# Redesigning an antibody Fv against a thioredoxin domain

Our target is a thioredoxin domain-containing protein from Nitrospirota.

Target sequence: MPGIVEDVRDENYKEFTDAPASIVAYGLATCEPCKTYDPILEEIAAKFPDVKVGKAKMHIPGRCREIKKSHTFETYPTTHFFANGTLLLTREGVMEPAELAALISDHLIK

Starting Fv, with heavy (HC) and light (LC) chains each numbered sequentially: VH: QVQLQQSGADLVRPGASVKLSCTASGFTLADYAIHWVKQRPEQGLEWIGRIAIYLGNIKYAPKFQDKATLTADTSSNTAYLQLSSLTSEDTAVYYCGRSGQFDSWGQGTTLTVSS VL: DIVMTQSQKLMSTSVGDRVSITCKASQIIDSLLAWYQQKPGQSPKPLIYLASSRLTGVPDRFTGSGSGTDFTLTINNVQSDDLADYFCLQLFQFPRTFGAGTKLELK

A model of the two together, with the target as the first chain:
Amino acid sequence: MPGIVEDVRDENYKEFTDAPASIVAYGLATCEPCKTYDPILEEIAAKFPDVKVGKAKMHIPGRCREIKKSHTFETYPTTHFFANGTLLLTREGVMEPAELAALISDHLIK
Amino acid sequence: QVQLQQSGADLVRPGASVKLSCTASGFTLADYAIHWVKQRPEQGLEWIGRIAIYLGNIKYAPKFQDKATLTADTSSNTAYLQLSSLTSEDTAVYYCGRSGQFDSWGQGTTLTVSS
Amino acid sequence: DIVMTQSQKLMSTSVGDRVSITCKASQIIDSLLAWYQQKPGQSPKPLIYLASSRLTGVPDRFTGSGSGTDFTLTINNVQSDDLADYFCLQLFQFPRTFGAGTKLELK
């Protein structure tokens, strides 16, 4: 839904990333930086209604099995930026809100 | 700490070309977009364009498409703005900035075009 | 191109006052607006991103508000150090466009 952080999992991953503009943050329950990132993602989703913002909970059994076959992450959180199904950019770690907003504005808005 | 250091003031003749530099420290140039703006008294700030090395991508404002050329050298962590066929209208202060939000600005380079 | 209009070119105020500087976009730009401060002879300094969010180190007397087309930078308890030009930037589409600026001066 526009303006909120959506749960991304195997069942919706392709549809989600096929959108004109989307970002997916990958996280784990035991990842303390991921908890710091959650409110940042919420702010970004609210401020960019035309960009789909999602979070993939990689720790939940069976939820992201196919996603894990496609992507190997050494660092959490990791953020993917997609345009029309094409992965444009990968960023590791927590991004501050201004940095995340700048990347979205430069590459995903228009 | 993030810094953008620009080349010093330049005085050039009409018809010449000039290449202005913007050297990044505290971050890797290839990971960020570098934007350029022109500032003249009474005309304010005009966005020239931006270079995003990580995507191999450059965008120009239409009015600067035949005037400006943006390049970068990742080995020296430096972005460049080349201005061609200089006229008095190109006399301005030129800034580089990191990211579309300009979360960091260079100190500016004053270019004077005078016969 | 999106035109960013700052209707006040010059505003005079006193220390301790509250000042509101406006910026209007020629089309809806959601919240994709930033505010900058520029003092004479200096490069601009970022204040606000995404219409209402302060950058780290910016005093909380600076607040941004608005969305859509109408945006406001409010300076509460104006200080003598706030003497500067203030301008907005839209980040909704290329080319990026700036407001012409509002000069704030103290009596």

Every structure and binding effect here is computed, and none is measured.

## HC D31K + HC L55I

We begin with HC D31, which makes a backbone hydrogen bond to the target's R91, and HC L55, which rests against H107. Residues without a chain label are always the target's.

My prediction is that this pair strengthens binding. HC K31 keeps the hydrogen bond and adds packing against R91, while HC I55 stays on H107. Lysine's long chain may supply useful surface despite its like charge, though either replacement could be responsible. This becomes the parent, the design we build on until another beats it.

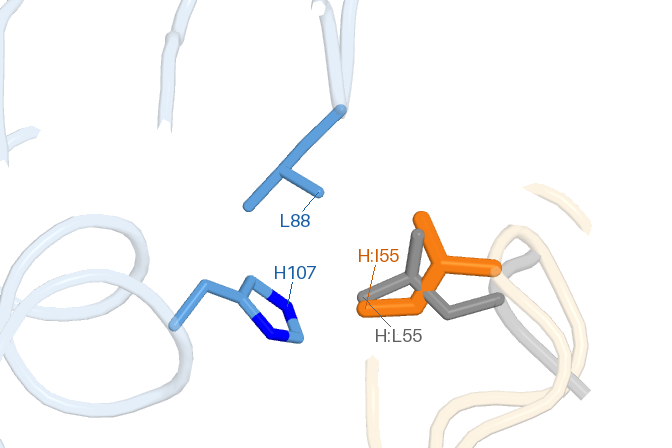
HC L55I near target L88 and H107, with the old side chain gray, the new one orange and target residues blue. The close-ups each come from a single predicted structure, whose polar contacts are dashed; the text follows the consensus of the predictions, so the two can differ.

## HC A52H + LC L55Y

HC A52 only grazes H107, and LC L55 has no lasting contact.

In the prediction, these replacements seem to hurt binding badly. HC H52 packs and hydrogen-bonds with H107, and LC Y55 reaches A98. But HC Y54 loses its H107 bond and L89 packing, and HC K31 stops packing against R91. The new contacts apparently displace better ones.

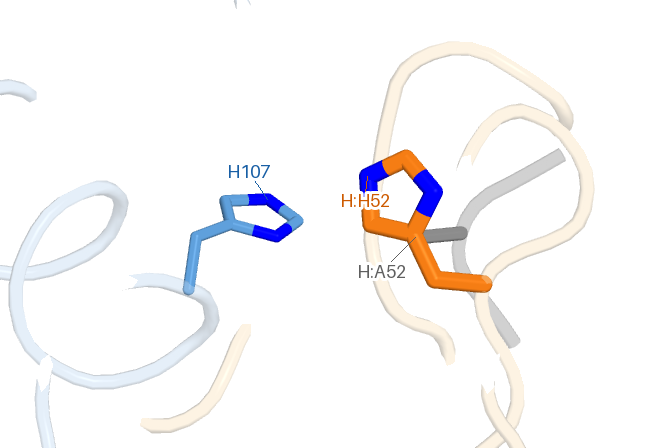
HC A52H beside target H107.

## HC I55S + LC L32F

HC I55 lies against H107, and LC L32 against F48.

This variant loses much of its predicted affinity. It cannot be placed reliably on the target, so we have no contacts to interpret. Serine may offer too little surface, or phenylalanine too much bulk.

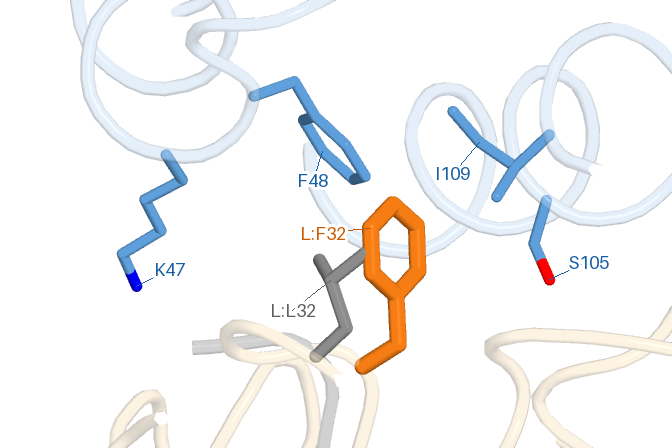
LC L32F with target K47, F48, S105 and I109.

## LC Y49K + LC Q93L

The framework residue LC Y49 covers P97 and A98, while LC Q93 brushes I109 and K110.

I expect this pair to weaken binding greatly. Again, no trustworthy binding arrangement emerges. Aromatic rings sit well against proline, so losing the tyrosine is a plausible cause.

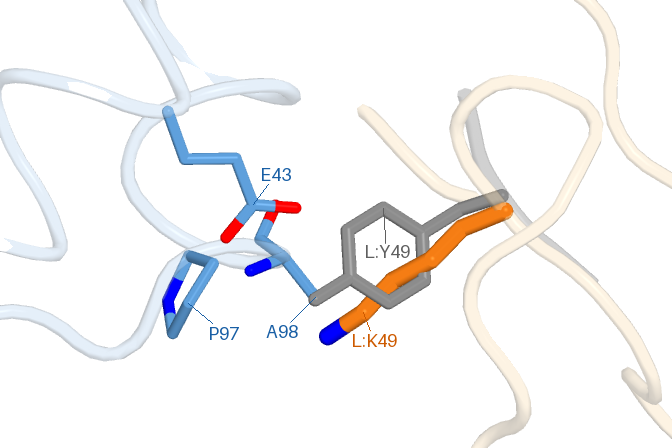
LC Y49K laid onto the parent's pose, with target E43, P97 and A98.

## HC Q101K + LC L91N

Now to the two CDR3 loops, where HC Q101 contacts A102 and LC L91 contacts S105.

Here the modelled binding appears to suffer. HC K101 leaves A102 for a salt bridge with E99, and LC N91 hardly reaches S105. HC G100's backbone bond to D106 goes, as does HC K31's packing on R91. The salt bridge probably cannot repay those losses.

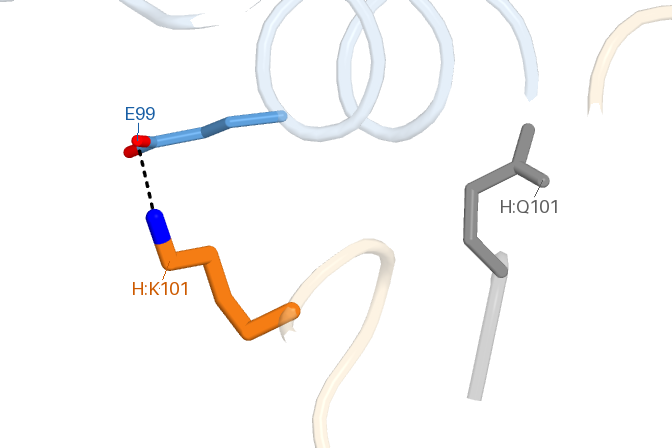
HC Q101K near target E99, with the parent laid onto the new pose.

## HC Y32N + LC Y49M

HC Y32 packs and hydrogen-bonds with E99, and LC Y49 sits over P97 and A98.

The variant's computed affinity falls. HC N32 merely skims R91, LC M49 holds no steady contact, and packing on L89 and S105 is lost elsewhere. Both rings seem to span gaps that the smaller residues leave open.

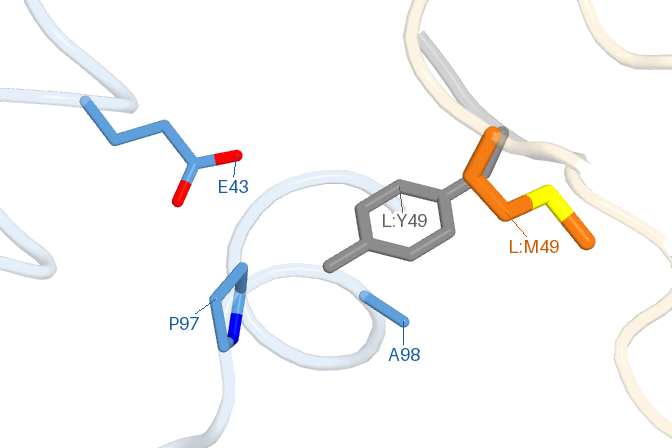
LC Y49M with target E43, P97 and A98.

## HC A52V + LC L32Y

We return to HC A52, at the edge of H107, and LC L32, against F48.

My prediction is much weaker binding. The complex is too uncertain to show why. Both positions have now been enlarged twice with poor results, which suggests limited room at one or both.

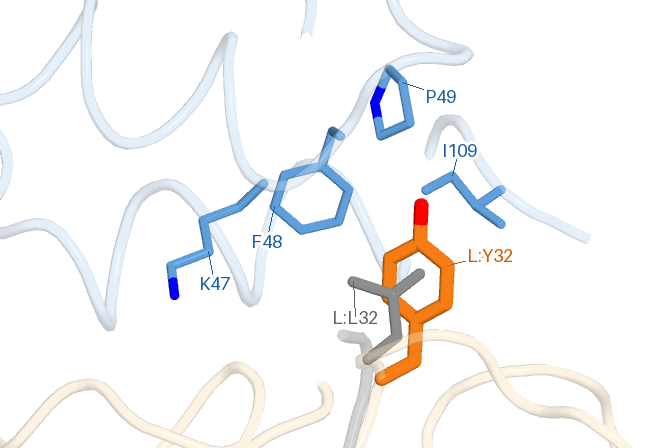
LC L32Y with target K47, F48, P49 and I109.

## HC K31R + LC L55R

HC K31 has its backbone bond and packing with R91, while LC L55 has no regular partner.

These replacements seem not to matter for predicted binding, so we keep the parent. HC R31 retains both contacts and forms a salt bridge with E99, but brings its positive charge close to R91. Attraction and repulsion may cancel. LC R55 just brushes A98, and HC Q101 gains a hydrogen bond to S105.

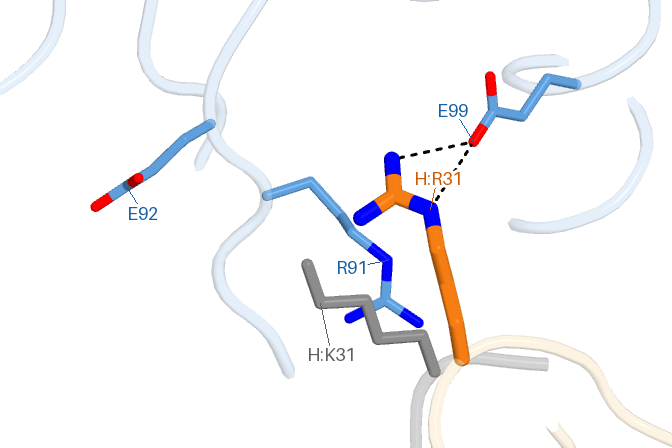
HC K31R with target R91, E92 and E99.

## HC A52N + HC Y54F

HC A52 scarcely meets H107, whereas HC Y54 hydrogen-bonds to it and packs against both it and L89.

This variant suffers a large loss of modelled affinity. HC N52 takes over the H107 bond, and HC F54, lacking the hydroxyl, lies on L88 and L89. HC A33 picks up D106, but other packing on R91, E99 and D106 disappears. As with HC A52H, bonding to H107 from this position seems a poor substitute for the tyrosine's hold.

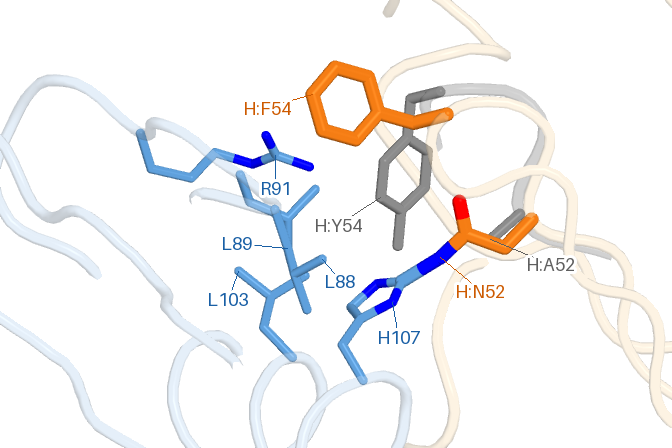
HC Y54F and HC A52N with target L88, L89, R91, L103 and H107.

## HC K31N + HC S99E

HC K31 leans on R91, and HC S99 lightly touches A102 and D106.

I expect binding to weaken sharply. HC N31 keeps only the backbone bond, and HC E99 sits close to the target's own E99. Repulsion between these acids may explain why HC Y32 loses its packing there, and why HC R50 and HC G100 lose their hydrogen bonds to D106.

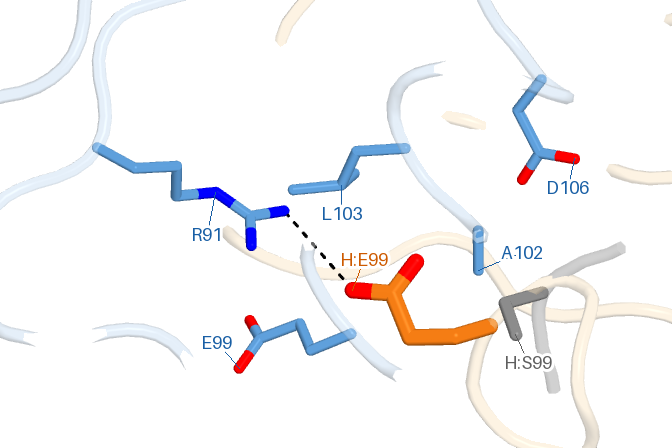
HC S99E with target R91, E99, A102, L103 and D106.

## HC Q101F + LC L91A

Back in the CDR3 loops, HC Q101 rests on A102 and LC L91 on S105.

This pair seems to help predicted binding, and it becomes the parent. HC F101 covers both A101 and A102, and LC A91 makes a backbone hydrogen bond to S105. LC R96 also gains a bond to S105, and HC Y54 reaches L103. Alanines leave a helix face flat and nonpolar, which likely suits a ring, while the smaller LC residue may let its loop approach. We cannot separate the two effects.

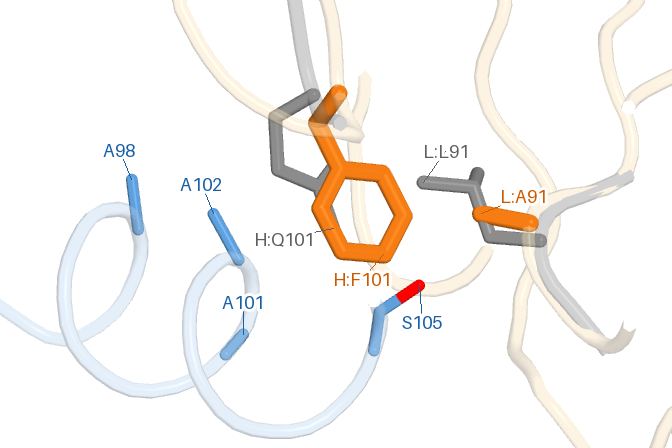
HC Q101F and LC L91A with target A98, A101, A102 and S105.

## HC Y32R + LC L32I

In this parent, HC Y32 contacts E99 and LC L32 contacts F48.

The variant gains computed affinity, and we carry both replacements forward. HC R32 still packs on E99, where its charge may help, although no salt bridge appears. LC I32 touches both F48 and I109, suggesting a better hydrophobic fit. LC F94 adds a backbone-to-backbone bond with K110. Together these apparently outweigh losing HC Y54's contact with L103 and a salt bridge between LC R96 and D106.

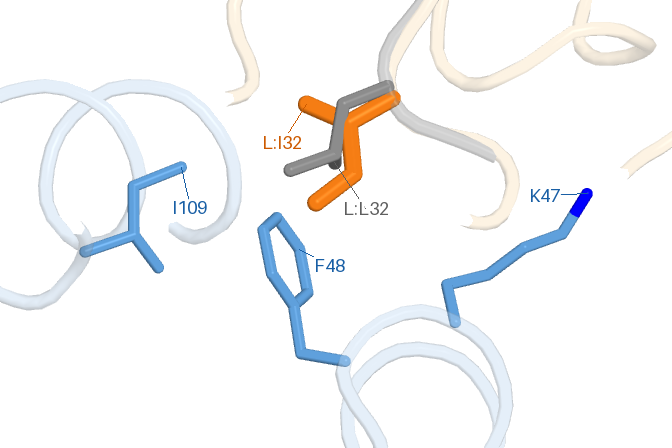
LC L32I with target K47, F48 and I109.

## HC F101L + LC D30S

HC F101 now spans A101, A102 and S105. LC D30 lies against P49, near the like charge of D50.

My prediction is that binding weakens. HC L101 keeps the alanines but misses S105, and LC S30 only grazes K47 and P49. Some packing on D106 and I109 goes too. The lost surface probably costs more than relieving the repulsion returns.

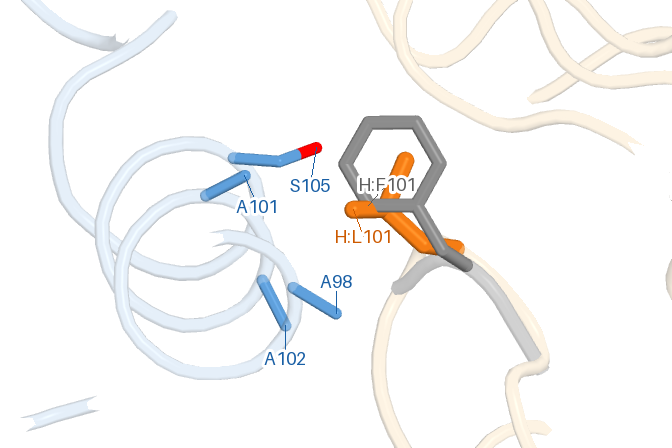
HC F101L with target A98, A101, A102 and S105.

## LC D30F + LC L50I

LC D30 again starts beside P49 and D50. LC L50 touches K47, F48 and A101, with a backbone bond to K47.

The pair appears to make no real difference to modelled binding, and the parent stays. LC F30 packs on P49 and D50, while LC I50 trades A101 for E43. Elsewhere, packing grows on F48 and A101, but LC F94 leaves D106. This looks like an even exchange.

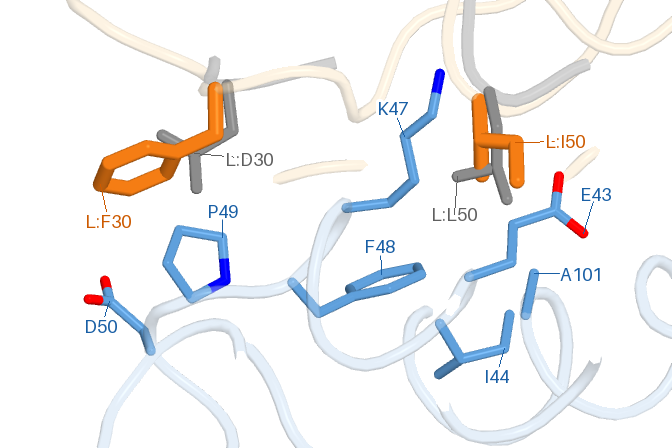
LC L50I and LC D30F with target E43, K47, F48, P49, D50 and A101.

## HC R32N + HC I55Y

HC R32 rests against E99, and HC I55 against H107.

This variant's predicted affinity drops steeply. HC Y55 adds a hydrogen bond to H107, but HC N32 gives up E99, and packing on R91, D106 and I109 thins. Asparagine again looks too short, and the bulky tyrosine may shift its neighbours.

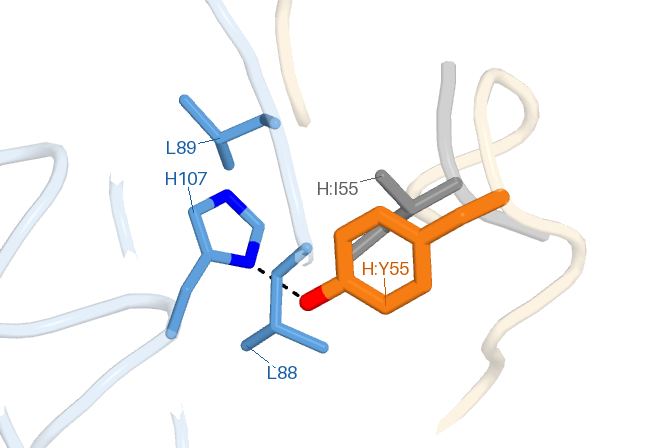
HC I55Y with target L88, L89 and H107.

## HC Y54N + LC S52R

HC Y54 bridges L89 and H107, and LC S52 hydrogen-bonds to K47.

I expect far weaker binding from this pair. HC N54 keeps L89 but loses H107, and LC R52 puts a positive charge beside K47 in place of the bond. Either could do the damage. LC I32 also leaves I109, and new contacts with L89 and D106 apparently cannot compensate.

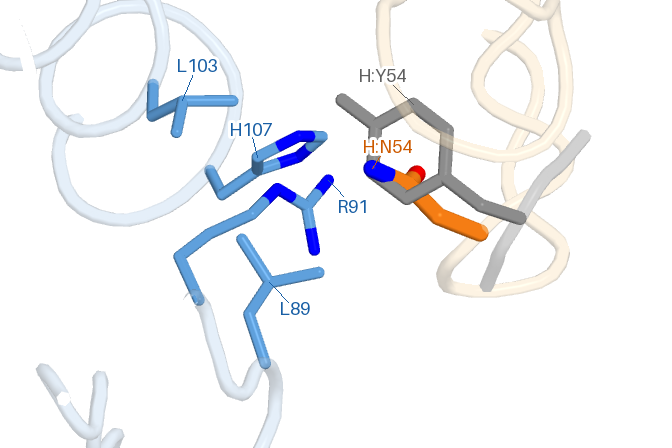
HC Y54N with target L89, R91, L103 and H107.

## HC F101I + LC Y49L

HC F101 covers A101, A102 and S105. LC Y49 packs on P97 and A98 and hydrogen-bonds to the backbone of A98.

These replacements seem to hurt computed binding. HC I101 reaches only A98 and A102, and LC L49 scarcely meets A98. Despite new contacts with K47 and a salt bridge to D106, packing is lost on R91, D106 and I109. Aliphatic side chains seem unable to match the rings' coverage of this helix.

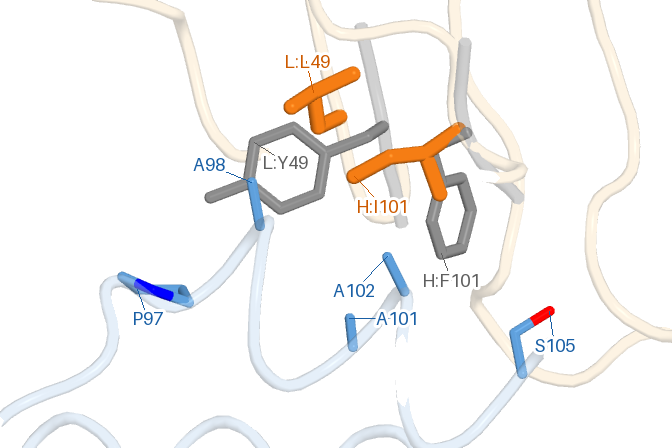
HC F101I and LC Y49L with target P97, A98, A101, A102 and S105.

## HC D31K + HC Y32R + HC L55I + HC Q101F + LC L32I + LC L91A

These replacements make up our best design, which has a confidently modelled interface and is predicted to bind far better than the starting Fv.

Final sequence: VH: QVQLQQSGADLVRPGASVKLSCTASGFTLAKRAIHWVKQRPEQGLEWIGRIAIYIGNIKYAPKFQDKATLTADTSSNTAYLQLSSLTSEDTAVYYCGRSGFFDSWGQGTTLTVSS VL: DIVMTQSQKLMSTSVGDRVSITCKASQIIDSILAWYQQKPGQSPKPLIYLASSRLTGVPDRFTGSGSGTDFTLTINNVQSDDLADYFCLQAFQFPRTFGAGTKLELK

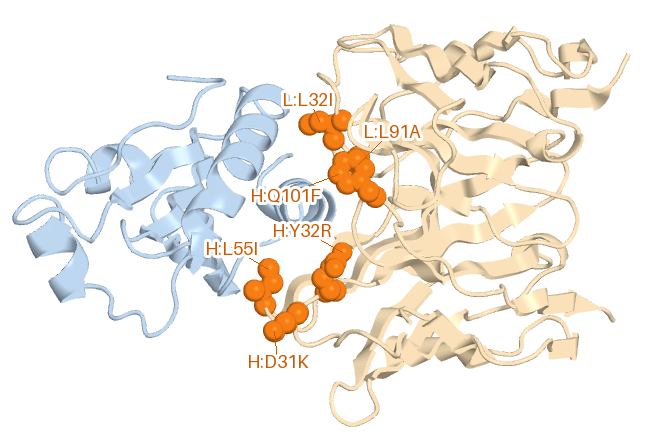
The whole final complex, with the target pale blue, the binder pale orange and side chains that differ from the start as orange spheres.

So what does this target want? Replacements always come in pairs here, so each preference is an inference. Along the helix from P97 to H107, the predictions favor aromatic rings: tyrosine at LC 49 over P97 and A98, phenylalanine at HC 101 over A101, A102 and S105, and tyrosine at HC 54 bonding to H107.

Around those rings, they favor long, positive side chains at HC 31 and HC 32, against R91 and E99. They favor isoleucine at HC 55 for H107 and at LC 32 for F48 and I109, and alanine at HC 52 and LC 91, with the hydrogen bonds to S105 and D106 preserved.

They disfavor rings at LC 32, asparagine at HC 32, an acid at HC 99 and a positive charge at LC 52. And they give us little reason to add a hydrogen bond or salt bridge when it costs the packing already there.